The target is a protein containing an AsnC-type helix-turn-helix domain, a DNA-binding motif typical of bacterial and archaeal transcription regulators. The binding site consists of a helix, an exposed strand and the nonpolar surface between them. Every structure and binding outcome described here is computed, and none is measured.

Target sequence: MKKEKALDDIDKNIIRILQEDARTSYREIQDSLGISIGTIHNRISKLRDYGIIEGYTLKLNNVKLGYKLTFLIRINCDGKHTEEILNEIKKTPEVCSIFHTTGEQSAALICRFKSSEDVHNFIRELNEKEFITRTNSNMILKEYKNSSFVEM

Starting binder, an 83-residue minibinder: HSHSLDIVLSIQMRPRKTRDKSPRFDLDFRLDIDVDDDDDDDDDKEIIKQALSFFFEMRSRFASDRRYSLSARVRVRFRRRRR

A model of the two together, with the target as the first chain:
């Protein structure tokens, strides 16, 4: 069984440009890289077909949307019920990330809230879940970097 | 610039062994602030103000909630200048 060919420099440079601004036109990419629009189209089509480019979305400023409070919340729960609990928690819009982890903690959450009342309500709801044995919530003071992808 | 302000704000919760009785949870709420005594950064002052406001608001909310046995602590320490 043959392995899929690794990305070449053209593929990587196209990805780098689109990581900066996904609305970059094919003409702008051509001006930057010196390759034909046909080549750009074919390479982007292949990256999509292989599943490397999964889609396009918005970056939003959570603070300007009113979400001024960011927390790292660590959860210990009964190992038999961890997946069930995390699937329930992911339905809450304020929960931006959930990681099921190895070690003593079962999961780590990144949560964003508008008010201390919302934090209090979330912590109450979390504590009421039957199989949670411990939670630890830490306020995040500053986000130096928060990226959902590896920069090429 | 680094180390002029260190803040730890944490909320730790554990269910008590006797869950059928009030309070049902032990809650440890901690705010520790360590700041250089010559720190006059306006951003640092605002972060301290927000952390203190949040701490006292949440302490009040948990203190009135019969489900929790609350242990709440705030410490503010000013470090001496070394120059």
């Amino acid at each position: 069984m043959k392995k899929e060919k690794a990305l070449d420099d053209i593929d990587k440079n196209i990805i780098r440009i689109l990581q900066e601004d996904a609305r970059t036109s094919y003409r702008e990419i051509q001006d930057s890289l010196g390759i034909s629009i046909g080549t750009i189209h074919n390479r982007i089509s292949k990256l999509r077909d292989y599943g490397i480019i999964e889609g396009y979305t918005l970056k939003l400023n959570n603070v300007k949307l009113g979400y001024k409070l960011t927390f790292l919340i660590r959860i210990n729960c009964d190992g038999k019920h961890t997946e069930e609990i995390l699937n329930e928690i992911k339905k809450t819009p304020e929960v931006c990330s959930i990681f099921h982890t190895t070690g003593e903690q079962s999961a780590a959450l990144i949560c964003r809230f508008k008010s201390s009342e919302d934090v209090h309500n979330f912590i109450r709801e979390l504590n009421e879940k039957e199989f949670i044995t411990r939670t630890n919530s830490n306020m995040i003071l500053k986000e130096y970097k928060n990226s959902s992808f590896v920069e090429m | 610039h680094s180390h002029s302000l260190d803040i730890v704000l944490s909320i730790q919760m554990r269910p008590r062994k006797t869950r059928d009785k009030s309070p049902r949870f032990d809650l440890d709420f901690r705010l520790d602030i360590d700041v250089d005594d010559d720190d006059d950064d306006d951003d640092d002052k605002e972060i301290i103000k927000q952390a203190l406001s949040f701490f006292f608001e949440m302490r009040s909310r948990f203190a009135s909630d019969r489900r929790y046995s609350l242990s709440a602590r705030v410490r503010v320490r000013f470090r001496r200048r070394r120059r």

The binder's first strand pairs with the target strand running from T133 to M139. Its helix lays F54, E57, M58, R61 and F62 against the target helix that carries S116, V119, H120 and I123. Each variant is made from, and compared with, the best design so far, called the working design.

## Variant 1: R19Y/F25R/F54Y/D65E

This variant is expected to be a much weaker binder, and the model cannot place it reliably. In the working design, F54 nestles among target L69, F71, S116, V119 and M139, and F25 rests on target N127. R19 and D65 make little or no contact. A hydroxyl in the largely nonpolar pocket or a charge at 25 could be costly, but the four edits cannot be judged separately.

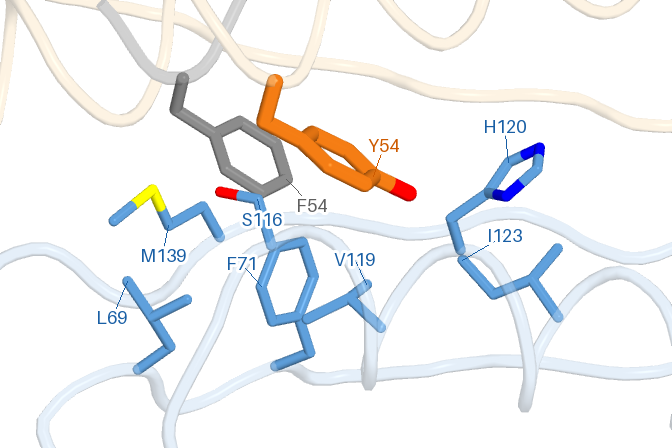
F54Y beside target L69, F71, V119 and M139, with the old side chain in gray, the new one in orange and target residues in blue. In every panel, a dashed line is a polar contact in that particular model; a bond that most other predictions lack is treated as absent in the text.

## Variant 2: S10V

S10V is predicted to be harmless, with no real gain. Serine and valine both only graze the target strand around S137 and N138. Elsewhere, hydrogen bonds from binder L9 to target N138 and binder Q12 to target R134 disappear, while binder Y68 meets target R124. Position 10 seems peripheral, and serine stays.

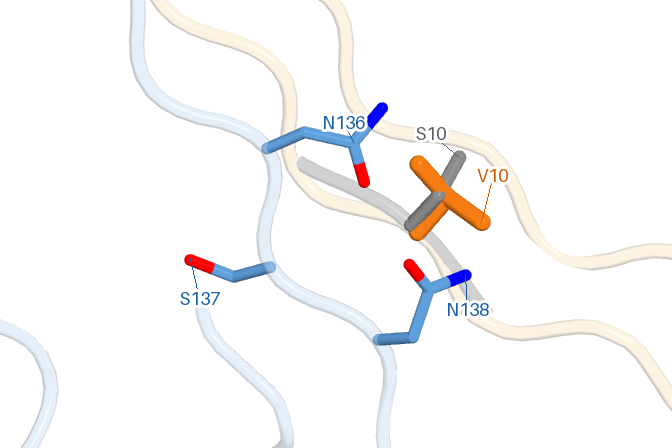
S10V near target N136, S137 and N138.

## Variant 3: I11Y

I11Y is predicted to diminish binding and leaves the docking uncertain. The original isoleucine touches target I123 while its backbone pairs with target S137. Tyrosine is probably too long or too polar for a spot between the target's strand and helix, so I11 is kept.

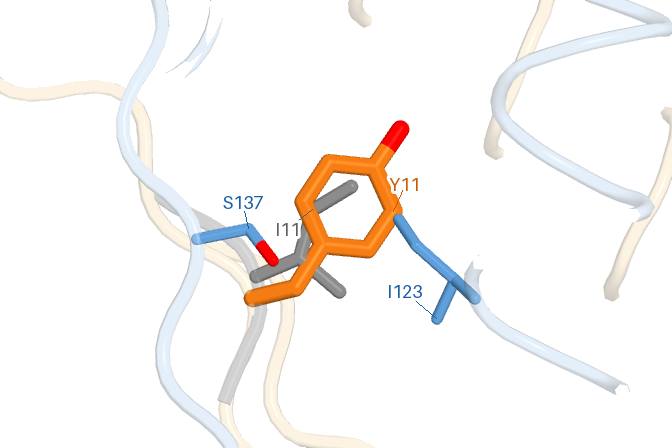
I11Y with target I123 and S137.

## Variant 4: M13H/R14Q/P15I/E57H

The combination is far inferior by the score, and no dependable complex emerges. In the working design, M13 lies on target N127 and pairs with the T135 backbone, P15 touches target T133, and E57 hydrogen-bonds to target S116. Removing R14 should relieve repulsion from target R134, but any such benefit is outweighed. The loss cannot be assigned to one edit.

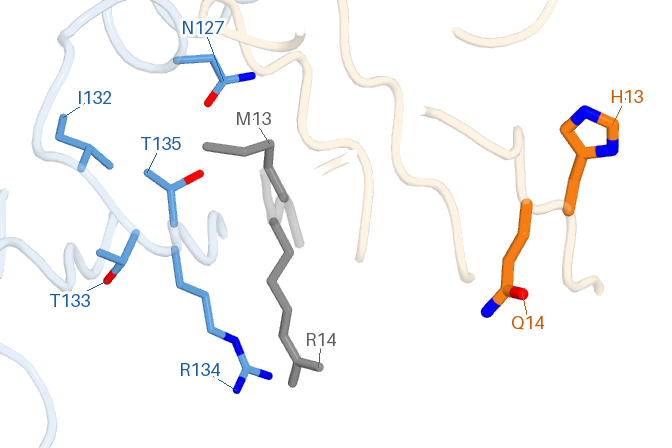
M13H and R14Q, laid onto the earlier design's pose, near target N127, R134 and T135.

## Variant 5: R61F

R61F leaves predicted binding essentially unchanged. Arginine lies across target E117 and H120, and phenylalanine covers both and reaches S116. Since a neutral ring does as well, the positive charge appears to earn little from the acidic E117. The working design stays as it is.

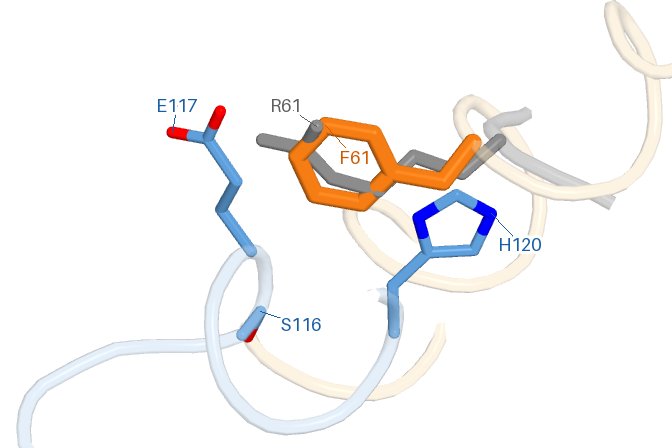
R61F against target S116, E117 and H120.

## Variant 6: L9I/R19Q/F25S/F62D

Together these edits are predicted to be very harmful, and the binder has no trustworthy placement. Beforehand, L9 leans on target M139, F25 on N127, and F62 on H120 and I123. Losing both aromatic rings and putting a carboxylate near I123 is a plausible cause, though no edit is isolated.

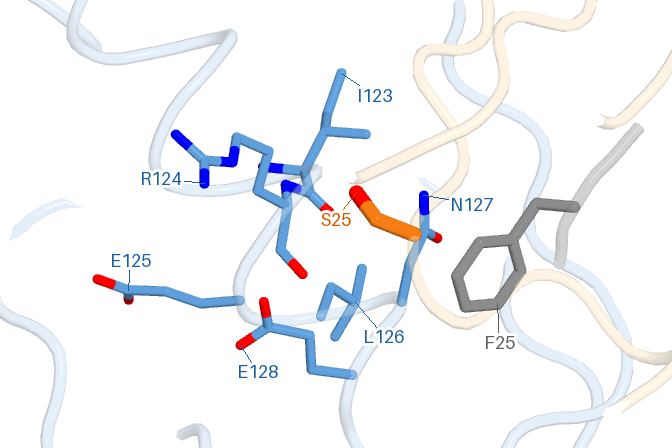
F25S, laid onto the earlier design's pose, beside the target segment from I123 to E128.

## Variant 7: M13S

With M13S alone, the design is expected to be a far weaker binder, and its position on the target becomes uncertain. Methionine rests on target N127 and shares backbone hydrogen bonding with target T135. Serine has the same backbone groups, so the likely deficit is the nonpolar bulk that covers the target next to the paired strands.

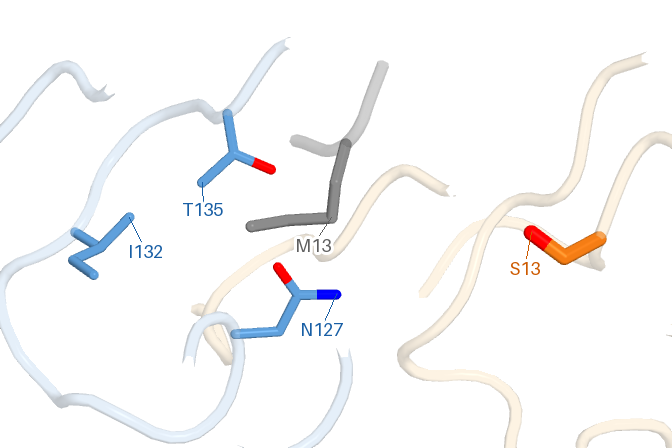
M13S, laid onto the earlier design's pose, with target N127, I132 and T135.

## Variant 8: R61K

By the score, R61K is level with the working design. Lysine contacts target S116, E117 and H120, just as phenylalanine does, while binder R67 slips off target R124. Position 61 appears to accept quite different side chains that can lie along this helix surface. The edit is not carried forward.

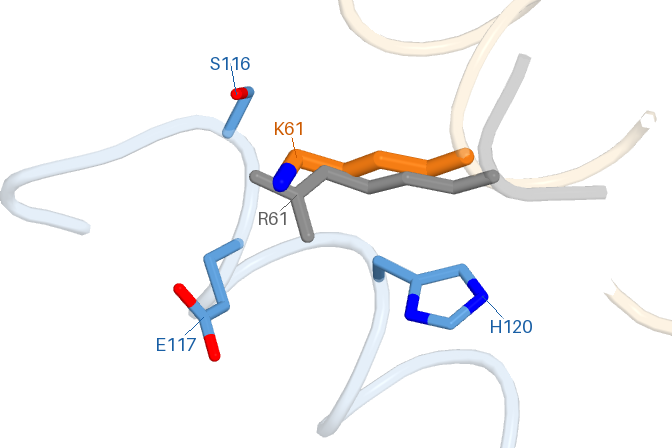
R61K alongside target S116, E117 and H120.

## Variant 9: M13I

M13I is predicted to boost binding and enters the working design. Isoleucine keeps the contact with target N127 and the backbone pairing with T135, so the contacts do not explain the gain. One possibility is that a β-branched side chain, which favors strand geometry, steadies the pairing while retaining the nonpolar surface that serine lacks.

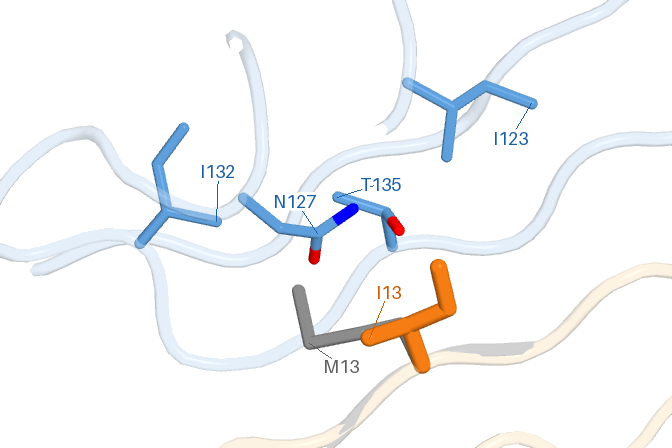
M13I among target I123, N127, I132 and T135.

## Variant 10: I13V

I13V is predicted to make little difference. Valine meets target N127 and T135 in the same way, and a few contacts appear elsewhere, including binder F25 with target E128. The tie fits the idea that a nonpolar, β-branched residue suits this position. I13 remains.

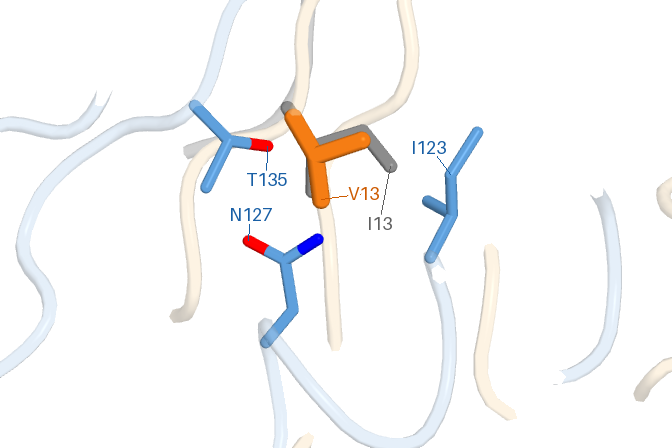
I13V with target I123, N127 and T135.

## Variant 11: P15K

The P15K variant is expected to be a stronger binder and becomes the working design. Proline only rests against target T133, and it has no backbone NH to donate. Lysine keeps that contact and adds a backbone hydrogen bond with T133, extending the strand pairing.

Its side chain also hydrogen-bonds to the backbones of target N127, K129 and I132, where the helix ends and turns into a loop. Carbonyl oxygens left free at a helix end are good partners for an ammonium group. Both additions probably contribute, and the gain comes even though binder R14 no longer rests on target R134.

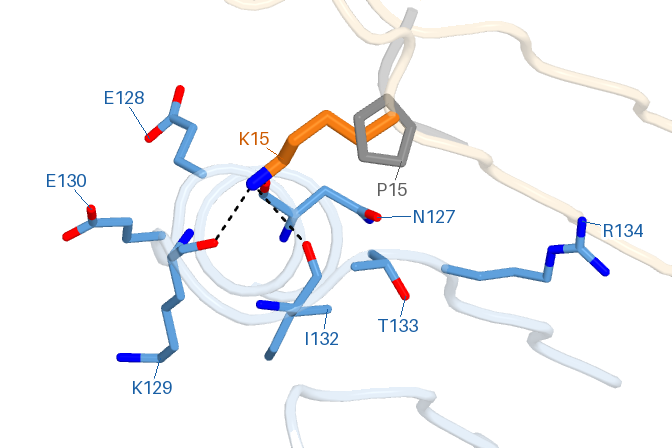
P15K near target N127, K129, I132 and T133.

## Variant 12: F62H

F62H is predicted to be harmful and is set aside. Either ring touches target H120, but with histidine the binder's F54 loses target L69, and its M58 loses target S116 and V119. The smaller, more polar ring may seat the binder helix less well, loosening contacts a turn or two away.

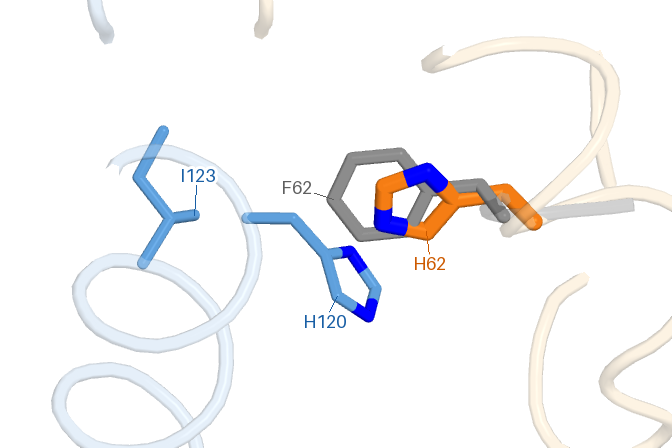
F62H near target H120 and I123.

## Variant 13: L9H/I13L/I47V/F54M

This variant is inferior by the score. H9 still touches target M139 but loses the backbone pairing with it, and M54 fills the pocket without reaching target V119. L13 keeps the contacts of isoleucine, though it lacks the β-branch, and V47 sits more firmly on target L141. Weaker strand pairing and a less complete pocket fit could each account for the decline.

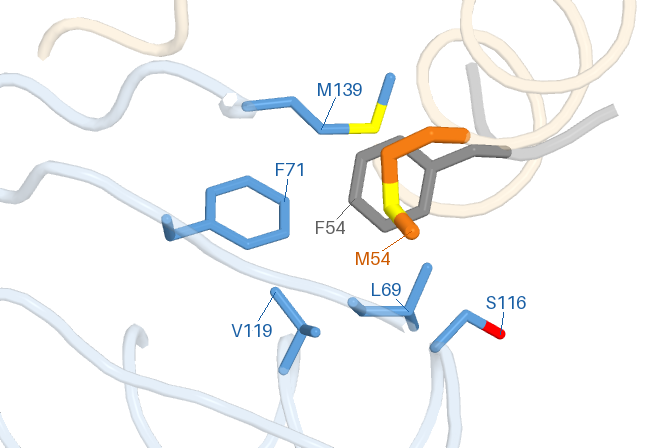
F54M among target L69, F71, S116, V119 and M139.

## Variant 14: D6E

D6E is predicted to be neutral and is not kept. Neither acid makes a lasting contact with the target, so an extra methylene has little to act on.

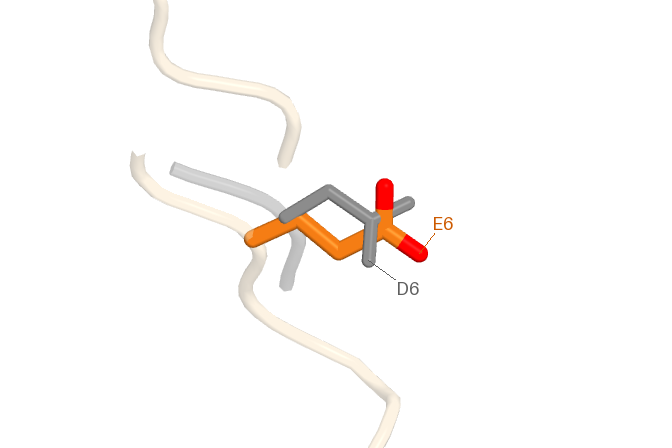
D6E, with no target residue close enough to be drawn.

## Variant 15: L9E/S10N/F54W/F62V

These edits are predicted to diminish binding sharply. E9 trades backbone pairing with target M139 for a side-chain hydrogen bond to that backbone, and N10 adds a hydrogen bond to target N138. W54 loses target L69, and V62 hardly reaches target H120. As with F62H, binder M58 comes away from target S116 and V119. The new polar bonds apparently cannot offset poorer packing and pairing, although each edit's share is unknown.

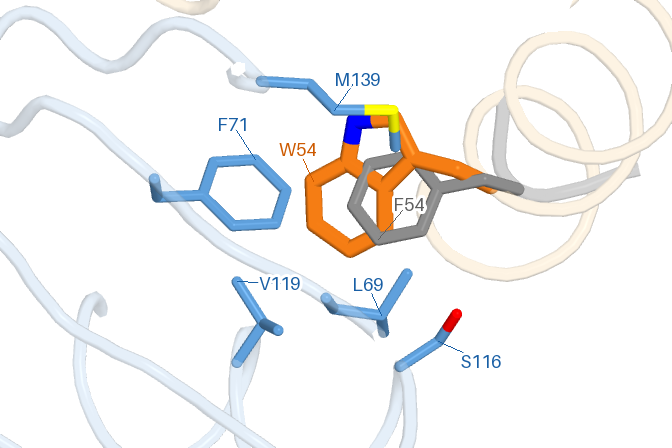
F54W beside target L69, F71, S116, V119 and M139.

## Variant 16: I47M/M58Q/R61M/F62W

This set is superior by the score, and all four edits join the working design. W62 spans target H120, I123 and R124, where phenylalanine was touching only H120. Q58 replaces methionine's packing with hydrogen bonds to the side chain and backbone of target S116. M61 covers target S116, E117 and H120, while M47, like isoleucine before it, only brushes target L141.

The broader ring and the new hydrogen bonds are plausible sources of the gain, but no variant tests either alone.

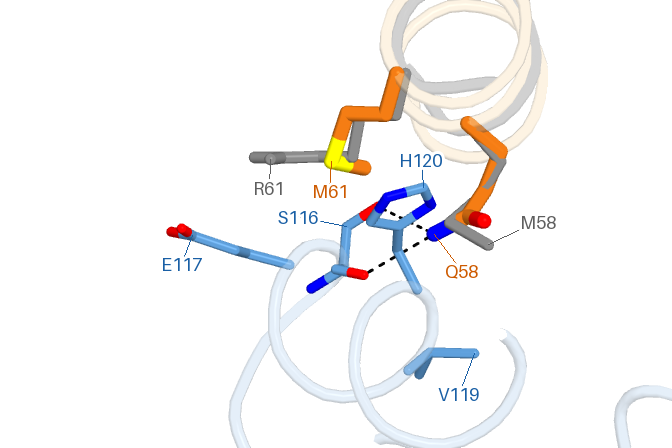
M58Q and R61M against target S116, E117, V119 and H120.

## The final design

The best design overall is variant 16, which carries M13I/P15K/I47M/M58Q/R61M/F62W. It is expected to be a much stronger binder than the starting design, and its interface is modelled with confidence.

Final sequence: HSHSLDIVLSIQIRKRKTRDKSPRFDLDFRLDIDVDDDDDDDDDKEMIKQALSFFFEQRSMWASDRRYSLSARVRVRFRRRRR

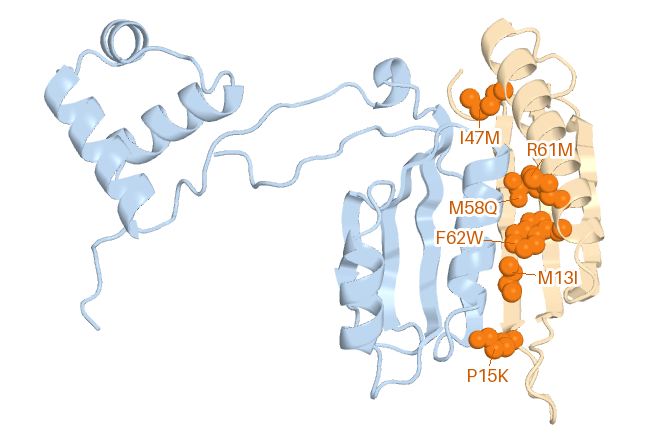
The final complex, with the target in pale blue, the binder in pale orange and side chains that differ from the start as orange spheres.

## What this target wants

The predictions favor a binder strand whose positions 9, 11, 13 and 15 pair with target M139, S137, T135 and T133. Leucine at 9 and isoleucine at 11 are retained throughout. Position 13 does best with a nonpolar, β-branched residue, and 15 with a lysine that both extends the pairing and reaches the backbone at the end of the target helix.

On the binder helix, the predictions favor keeping F54 in the pocket around target L69, F71, V119 and M139, although its replacements all come with other edits. A large aromatic residue at 62 covers target H120 and, as tryptophan, also I123 and R124. Glutamine at 58, bonded to target S116, belongs to the best combination. Positions 6, 10 and 61 tolerate the single edits tried.

The clearest things to avoid are serine at 13, tyrosine at 11 and histidine at 62, each predicted to weaken binding on its own. With less certainty, the predictions also argue against polar residues at 9, removing the ring at 25, and small or charged residues at 62.